Q: The target is a DUF4296 domain-containing protein from Flavobacterium.

Target sequence: MKTGLALLSFLFLLTSCKDTGISKPKNLIEEDKMVDIIYDLALLEGIKVHNPANLQNVNSNEFVCKKYKIDSLQFVKSTQFYASDISNYKKMYEEVGKRIEKNKSYLDSIESKANKK

Starting nanobody binder: QVQLQESGGGLVQAGGSLRLSCAASGNTLGIIFTGWYRQAPGKEREFVAGIFLGLTFYADSVKGRFTISRDNAKNTVYLQMNSLKPEDTAVYYCAATLLSRLTNYWGQGTQVTVSS

This is the structural model for those sequences.
């Protein structure tokens, strides 16, 4: 969530008007993988908020780059590209939210069945 | 509901090693974070080490000396503590965070005492 706001500001800072939001980077992260990354970031931020001592020194960009074996510039440029289509970027975040809700519902269902045994 | 039980604490000389265990029972599906915290007398509880989405994380004070690992078949997380110092003396708590609530479940704690 907060990454999206920073990326919108970042587009403004580049001042390369011809390149902002239109140019597809050479090593664009696939959209489905980008959704996976945003999902993991949402979980990380959720833990940081609810458990401030947990992972307090973990940088979100560093976490993503380490887990997915991508470089920081690739991640920044891919984020800029997807954020340039604000409607689609919102849909990507909505998909993350739906995935979180589905996973919670699934786990609650399994927990209910396990408690009966 | 998840129950966490720590074991492996005790008294050890400085420079020695201990291995803590945290066994999880109950509905352990949906645990997205498992970690260790410690609380020394007169101090606040502090993060020691954790596992989140396949990556391990350590407090600066324990990097290179402590190793966190997981045995999924046993639903058990371990903290291997090497090169122990008197400053490591504390009650060590296991914690787990579930996706469904994002709050911690806590173990009862196990005492680790490192003598000079």
């Amino acid at each position: 969530m907060k990454t999206g706001l920073a990326l919108l500001s970042f587009l403004f800072l580049l001042t390369s008007c011809k390149d902002t939001g239109i140019s597809k980077p050479k090593n664009l992260i696939e959209e489905d993988k980008m959704v996976d990354i945003i999902y993991d970031l949402a979980l990380l931020e959720g833990i940081k908020v609810h458990n401030p001592a947990n992972l307090q020194n973990v940088n979100s960009n560093e976490f993503v780059c380490k887990k997915y074996k991508i470089d920081s510039l690739q991640f920044v440029k891919s984020t800029q590209f997807y954020a340039s289509d604000i409607s689609n970027y919102k849909k990507m975040y909505e998909e993350v939210g739906k995935r979180i809700e589905k996973n919670k519902s699934y786990l609650d269902s399994i927990e209910s069945k396990a408690n009966k045994k | 509901q998840v129950q966490l039980q720590e074991s492996g604490g005790g008294l050890v000389q400085a420079g020695g090693s201990l291995r803590l265990s945290c066994a999880a029972s109950g509905n352990t599906l949906g645990i997205i974070f498992t970690g260790w915290y410690r609380q020394a007398p007169g101090k606040e509880r502090e993060f020691v080490a954790g596992i989140f989405l396949g990556l391990t994380f350590y407090a600066d004070s324990v990097k290179g000396r402590f190793t966190i690992s997981r045995d999924n078949a046993k639903n058990t997380v371990y903290l291997q503590m090497n090169s122990l110092k008197p400053e490591d003396t504390a009650v060590y708590y296991c914690a787990a965070t579930l996706l469904s609530r994002l709050t911690n479940y806590w173990g009862q704690g196990t005492q680790v005492t490192v003598s000079s």

A: All structures and binding changes here are computed predictions, not laboratory measurements.

Q: The first trial is T to E at position 97, in the binder's CDR3. The threonine only grazes target I47, N51 and N54. Should I expect a boost in binding?

A: No, a decline is predicted. Glutamate rests against target I47 and N51 and hydrogen bonds to N51, but binder L102 loses contact with target G46. The new bond may not repay the cost of placing a charge beside a hydrophobic residue.

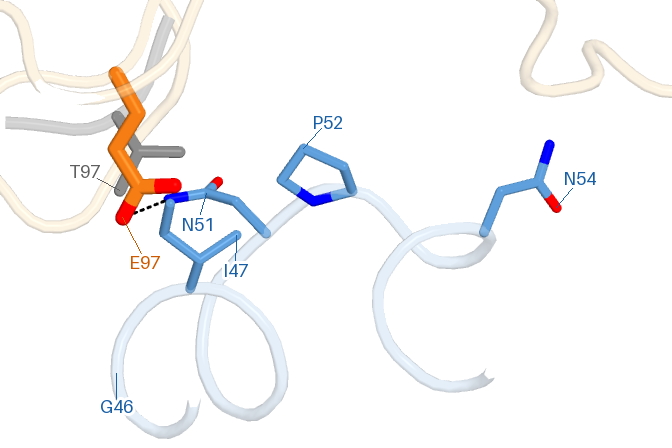
T to E at position 97, with the old side chain gray, the new one orange, and target residues including I47, N51 and N54 blue. These views use one predicted model apiece and draw its polar contacts as dashes; the discussion ignores those that don't recur across predictions.

Q: Binder L102, in CDR3, lies against target G46 and H50, with a backbone hydrogen bond to N51. Summarise the consequence of L to R at position 102.

A: Reduced binding is predicted. Arginine keeps only the contact with target H50. Glycine leaves a shallow patch on the target helix at G46, which a flexible, charged side chain probably covers poorly.

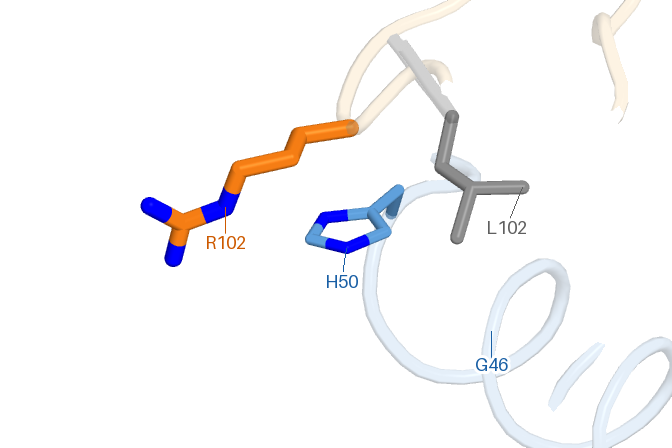
L to R at position 102, beside target G46 and H50.

Q: Binder N104, also in CDR3, just brushes target N51 and N54. Verdict on N to D at position 104?

A: Strongly detrimental, by prediction. No reliable binding arrangement emerges, so there are no new contacts to explain it. Aspartate is about the size of asparagine, which suggests that the added charge or lost hydrogen bond donor matters in this design.

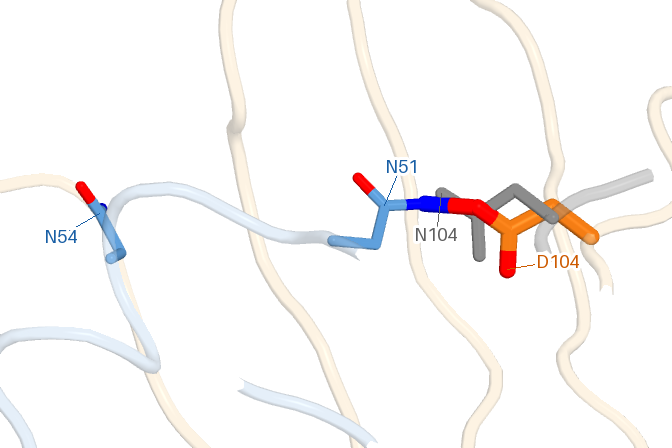
N to D at position 104, with target N51 and N54.

Q: In CDR2, binder F57 sits against target L55, V58 and F63. What would you expect from F to S at position 57?

A: Expect much weaker binding, with no dependable placement of the binder. Small, polar serine presumably cannot cover that hydrophobic patch. The starting design remains the current lead.

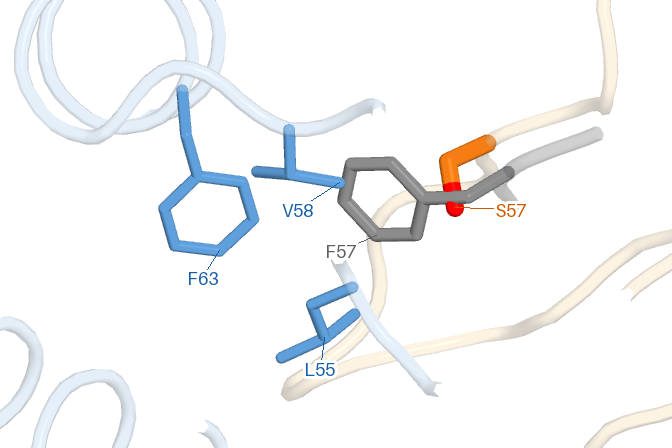
F to S at position 57, with target L55, V58 and F63.

Q: Next is L to F at position 102, replacing the leucine that meets target G46, H50 and N51. Where does it land relative to the current lead?

A: Above it in predicted binding, so it becomes the current lead. The ring covers target G46 and H50, though the backbone bond to N51 goes. Binder T97, S100 and N104 gain hydrogen bonds to target N51, D108 and the H50 backbone, respectively, while binder L99 loses target K104. A flat, nonpolar ring may suit this shallow surface and help settle CDR3.

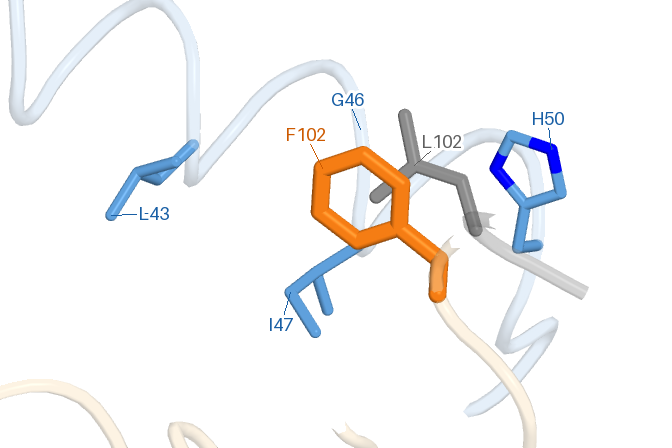
L to F at position 102, near target L43, G46, I47 and H50.

Q: Binder L53, in CDR2, contacts target D40, L43 and F63. Should I expect L to P at position 53 to boost binding?

A: No, expect little change, and the mutation is not kept. Proline trades those contacts for a backbone hydrogen bond with target K67. Nearby packing shifts too: binder F33 gains target I47, while binder F52 loses target F63. Gains and losses appear to cancel.

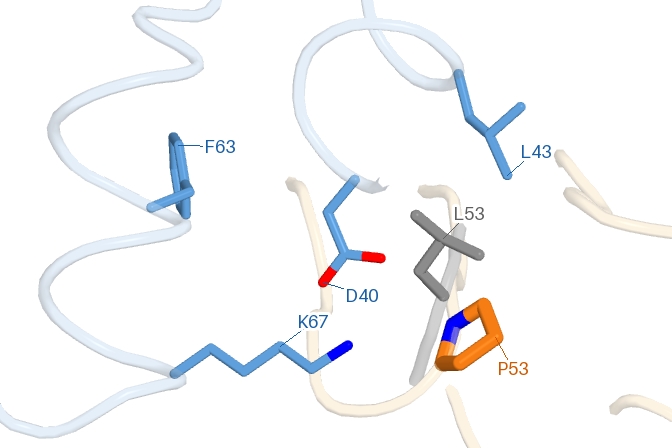
L to P at position 53, with target D40, L43, F63 and K67.

Q: Binder N104 now hydrogen bonds to the backbone of target H50. Summarise the consequence of N to E at position 104.

A: Predicted binding falls. Glutamate touches target N51 but loses the backbone bond, and binder framework residue Y37 loses its own bond to N51. Binder Y37 and F47 also leave target A53. In this setting, the charge seems to arrive without a hydrogen bond partner to compensate.

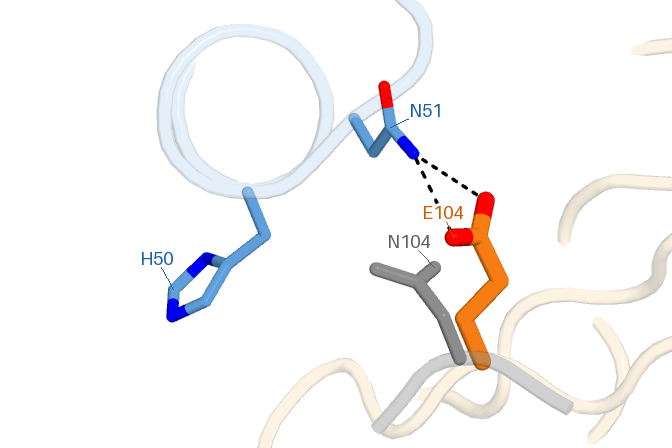
N to E at position 104, beside target H50 and N51.

Q: Verdict on N to Y at position 104, replacing that same link to the target H50 backbone?

A: Highly detrimental in the prediction. Tyrosine leans on target N51 and hydrogen bonds to N54, but the H50 link disappears, and binder T97 loses its packing with target I47 and its bond to N51. Despite some gains elsewhere, the bulky ring probably disturbs the fit of its neighbours.

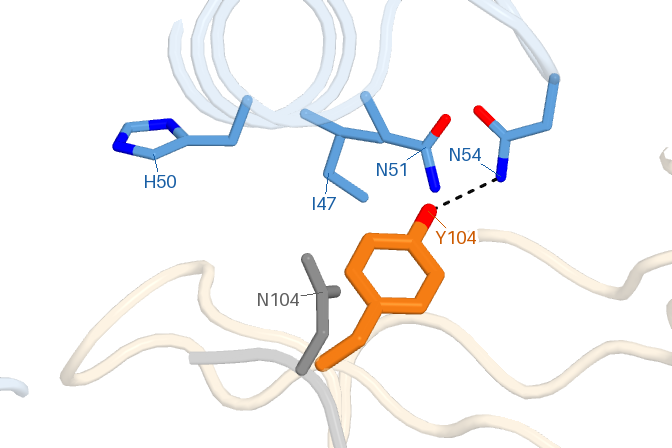
N to Y at position 104, with target I47, H50, N51 and N54.

Q: Binder F52, in CDR2, nestles among target L43, L44, I47 and F63. What would you expect from F to H at position 52?

A: Expect far weaker binding. The modelled binder adopts a different arrangement, with histidine against target F10 and Y89 and hydrogen bonded to Y89. A smaller, polar ring likely fails to anchor it in the original hydrophobic patch.

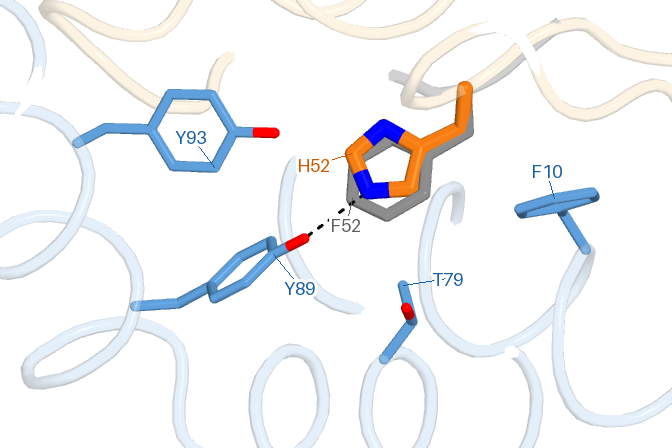
F to H at position 52, with the old binder laid onto the new pose near target F10, T79, Y89 and Y93.

Q: This trial combines F to L at position 33, L to S at position 55 and S to K at position 100. Binder F33, in CDR1, touches target N51 and L55. Binder L55, in CDR2, touches target F63, K66 and K67, and binder S100, in CDR3, hydrogen bonds to target D108. Where does this variant land?

A: Above the current lead in predicted binding, so all three mutations carry forward. Binder L33 meets target I47 and L55, binder S55 retains target F63 and K67, and binder K100 lies along target L107 with salt bridges to D108 and E111. Lysine plausibly suits that acidic stretch of helix, and leucine its nonpolar neighbours, but no single mutation can be credited.

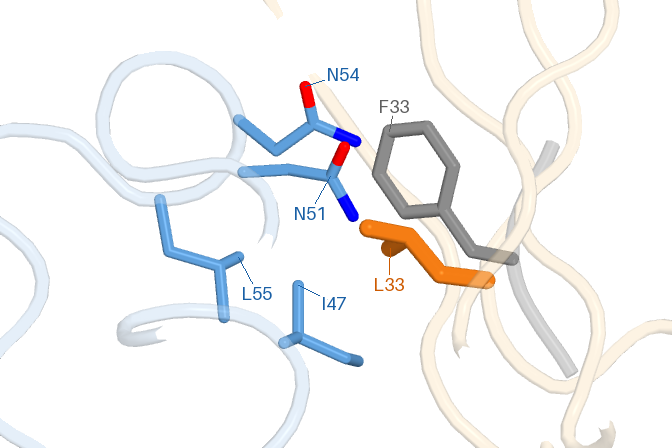
F to L at position 33, with target I47, N51, N54 and L55.

Q: Now take L to V at position 29, F to L at position 52 and S to K at position 55. Binder L29, in CDR1, skims target L107 and I110. Binder F52 contacts target D40, L43, L44, I47 and F63, and binder S55 meets target F63 and K67. Should I expect a boost?

A: No, expect a decline. The valine rests on target L107 and the lysine keeps serine's partners. Binder L52 touches target L44, L55 and F63, giving up D40, L43 and I47, although binder L53 picks up the first two. Losing the ring or placing lysine near target K67 could hurt, but the trial cannot separate these effects.

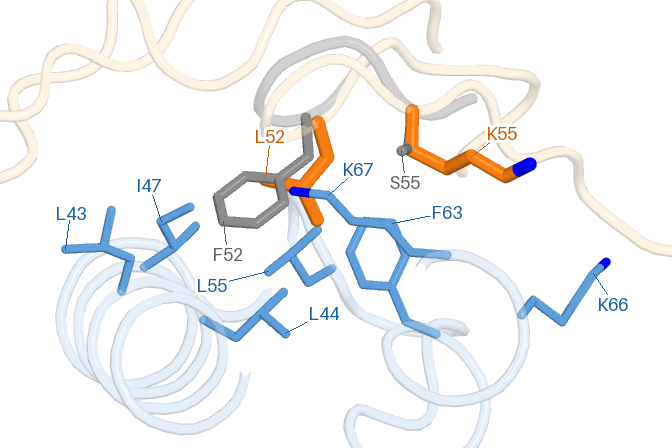
F to L at position 52 and S to K at position 55, with target residues including L44, I47, F63 and K67.

Q: Binder L99, in CDR3, fits against target L43, N103, K104 and L107. Summarise the consequence of L to V at position 99.

A: Sharply reduced binding is predicted. Valine makes only glancing contact with those residues and target I100. It is still hydrophobic, but apparently too short to fill the space.

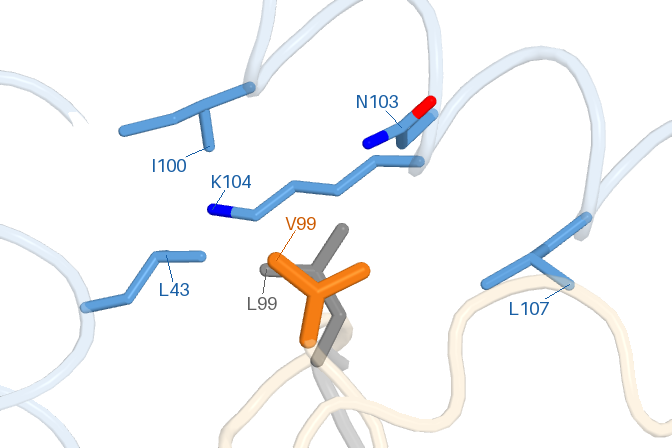
L to V at position 99, among target L43, I100, N103, K104 and L107.

Q: Binder G30, in CDR1, scarcely reaches target L107. Verdict on G to A at position 30?

A: Detrimental, as modelled. Alanine's contact with target L107 is just as faint, so local packing does not explain it. Binder S55 loses target K67, and binder K100 loses its salt bridge to target E111, perhaps because the loop needs glycine's flexibility to seat the binder.

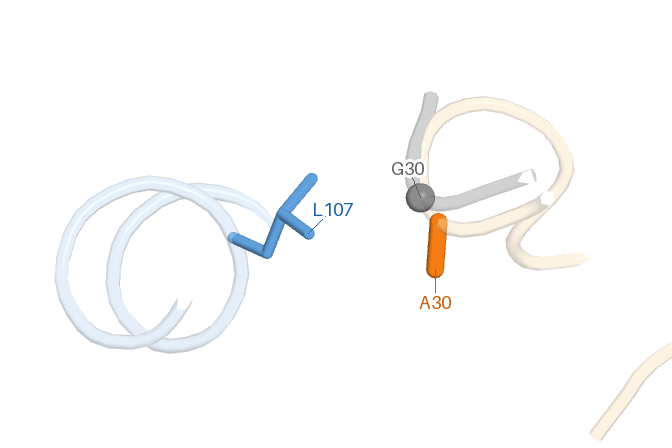
G to A at position 30, near target L107.

Q: What would you expect from F to W at position 52, where the binder's ring meets target D40, L43, L44, I47 and F63?

A: Expect weaker binding, most likely. Tryptophan keeps all those partners and adds a hydrogen bond to target D40, so its own contacts do not explain the drop. Binder T97 gains target I47 but loses its bond to N54, suggesting that the larger ring shifts the fit elsewhere.

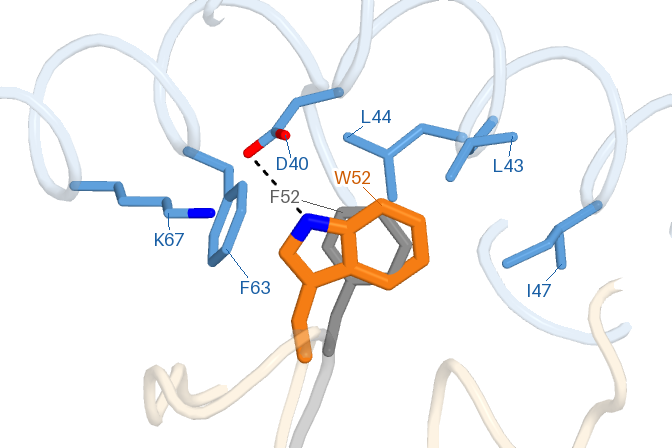
F to W at position 52, with target D40, L43, L44, I47, F63 and K67.

Q: Binder N104 now rests on target N51 and hydrogen bonds to N51 and N54. Where does N to E at position 104 land relative to the current lead?

A: Above it in the prediction, and it is kept. Glutamate stays against target N51 and bonds to N54, while binder T97 loses its bond to that residue. The same mutation fares worse before the changes at positions 33, 55 and 100. They may reposition the interface so that the carboxylate finds an amide partner.

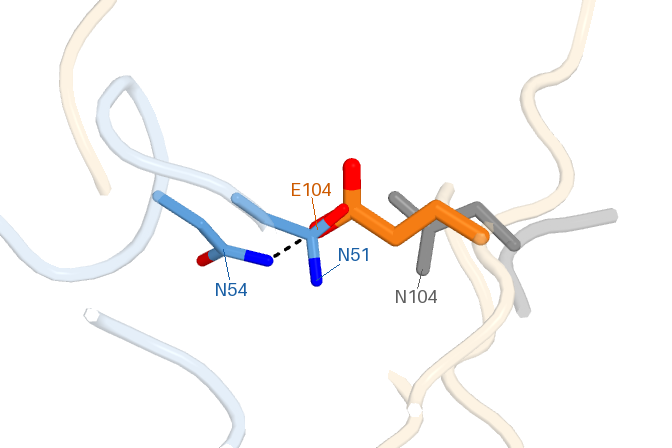
N to E at position 104, beside target N51 and N54.

Q: Binder L99 still contacts target L43, N103, K104 and L107. Should I expect L to Q at position 99 to boost binding?

A: No, expect a decline. Glutamine keeps target L43 and hydrogen bonds to the I100 backbone, but loses the other packing, and binder K100 slips off target L107. A polar bond seems a poor exchange for leucine's hydrophobic fit.

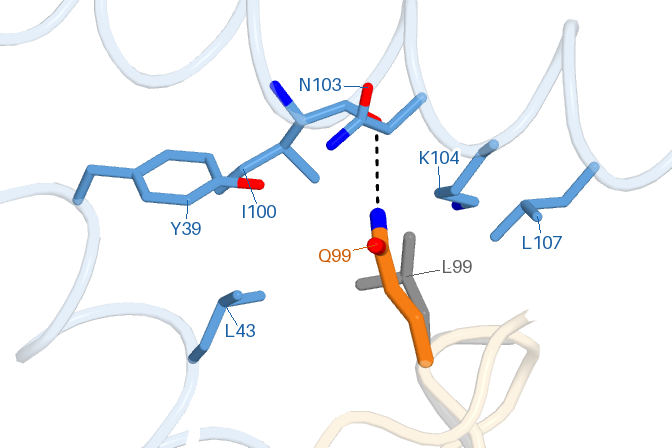
L to Q at position 99, with target residues including L43, I100, N103 and L107.

Q: Binder F57 lies against target L55, V58 and F63. Summarise the consequence of F to L at position 57.

A: Enhanced binding is predicted, making this the current lead. Leucine keeps only target F63, while binder E104 gains a hydrogen bond to target N51. Given the serine result, this position probably needs hydrophobic character, and a smaller side chain than phenylalanine may let the rest of the interface settle.

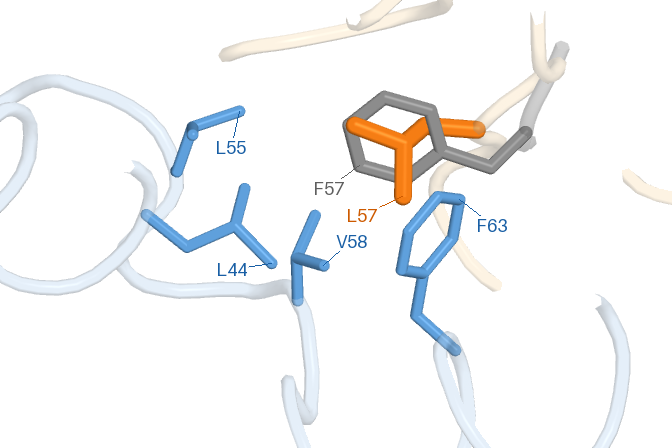
F to L at position 57, with target L44, L55, V58 and F63.

Q: Which design comes out best overall?

A: That last one, with a confidently modelled interface and far better predicted binding than the start. It carries L33, S55, L57, K100, F102 and E104.

Final sequence: QVQLQESGGGLVQAGGSLRLSCAASGNTLGIILTGWYRQAPGKEREFVAGIFLGSTLYADSVKGRFTISRDNAKNTVYLQMNSLKPEDTAVYYCAATLLKRFTEYWGQGTQVTVSS

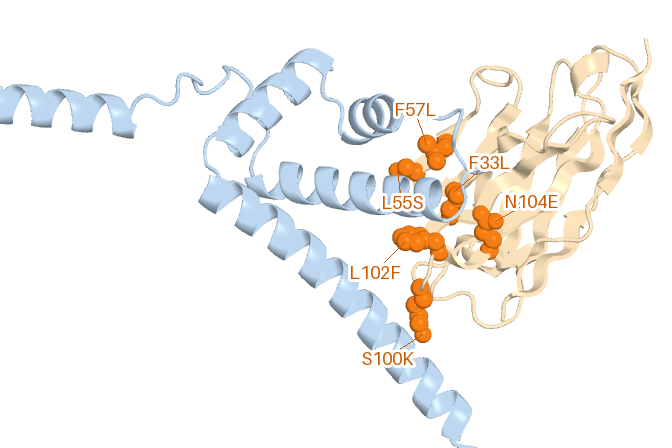
The final complex, with the target pale blue, the binder pale orange and side chains that differ from the start as orange spheres.

Q: What does this target want from a binder?

A: The predictions favor hydrophobic side chains of well-matched size. Binder F52 anchors against target L43, L44, I47 and F63, and binder L99 reaches between target L43 and L107. Binder F102 covers target G46, I47 and H50, while binder L57 meets target F63.

Around that core, they favor binder L33, S55 and K100 as a set, with the lysine facing target D108 and E111. Binder E104 pairs with target N51 and N54, but is favored only once that set is present.

They argue against polar replacements at binder positions 52, 57, 99 and 102, a shorter side chain at 99 and a larger ring at 52. In the designs where they are tried, alanine at 30, glutamate at 97, and aspartate or tyrosine at 104 are also disfavored. An extra hydrogen bond seldom improves predicted binding here if it costs packing.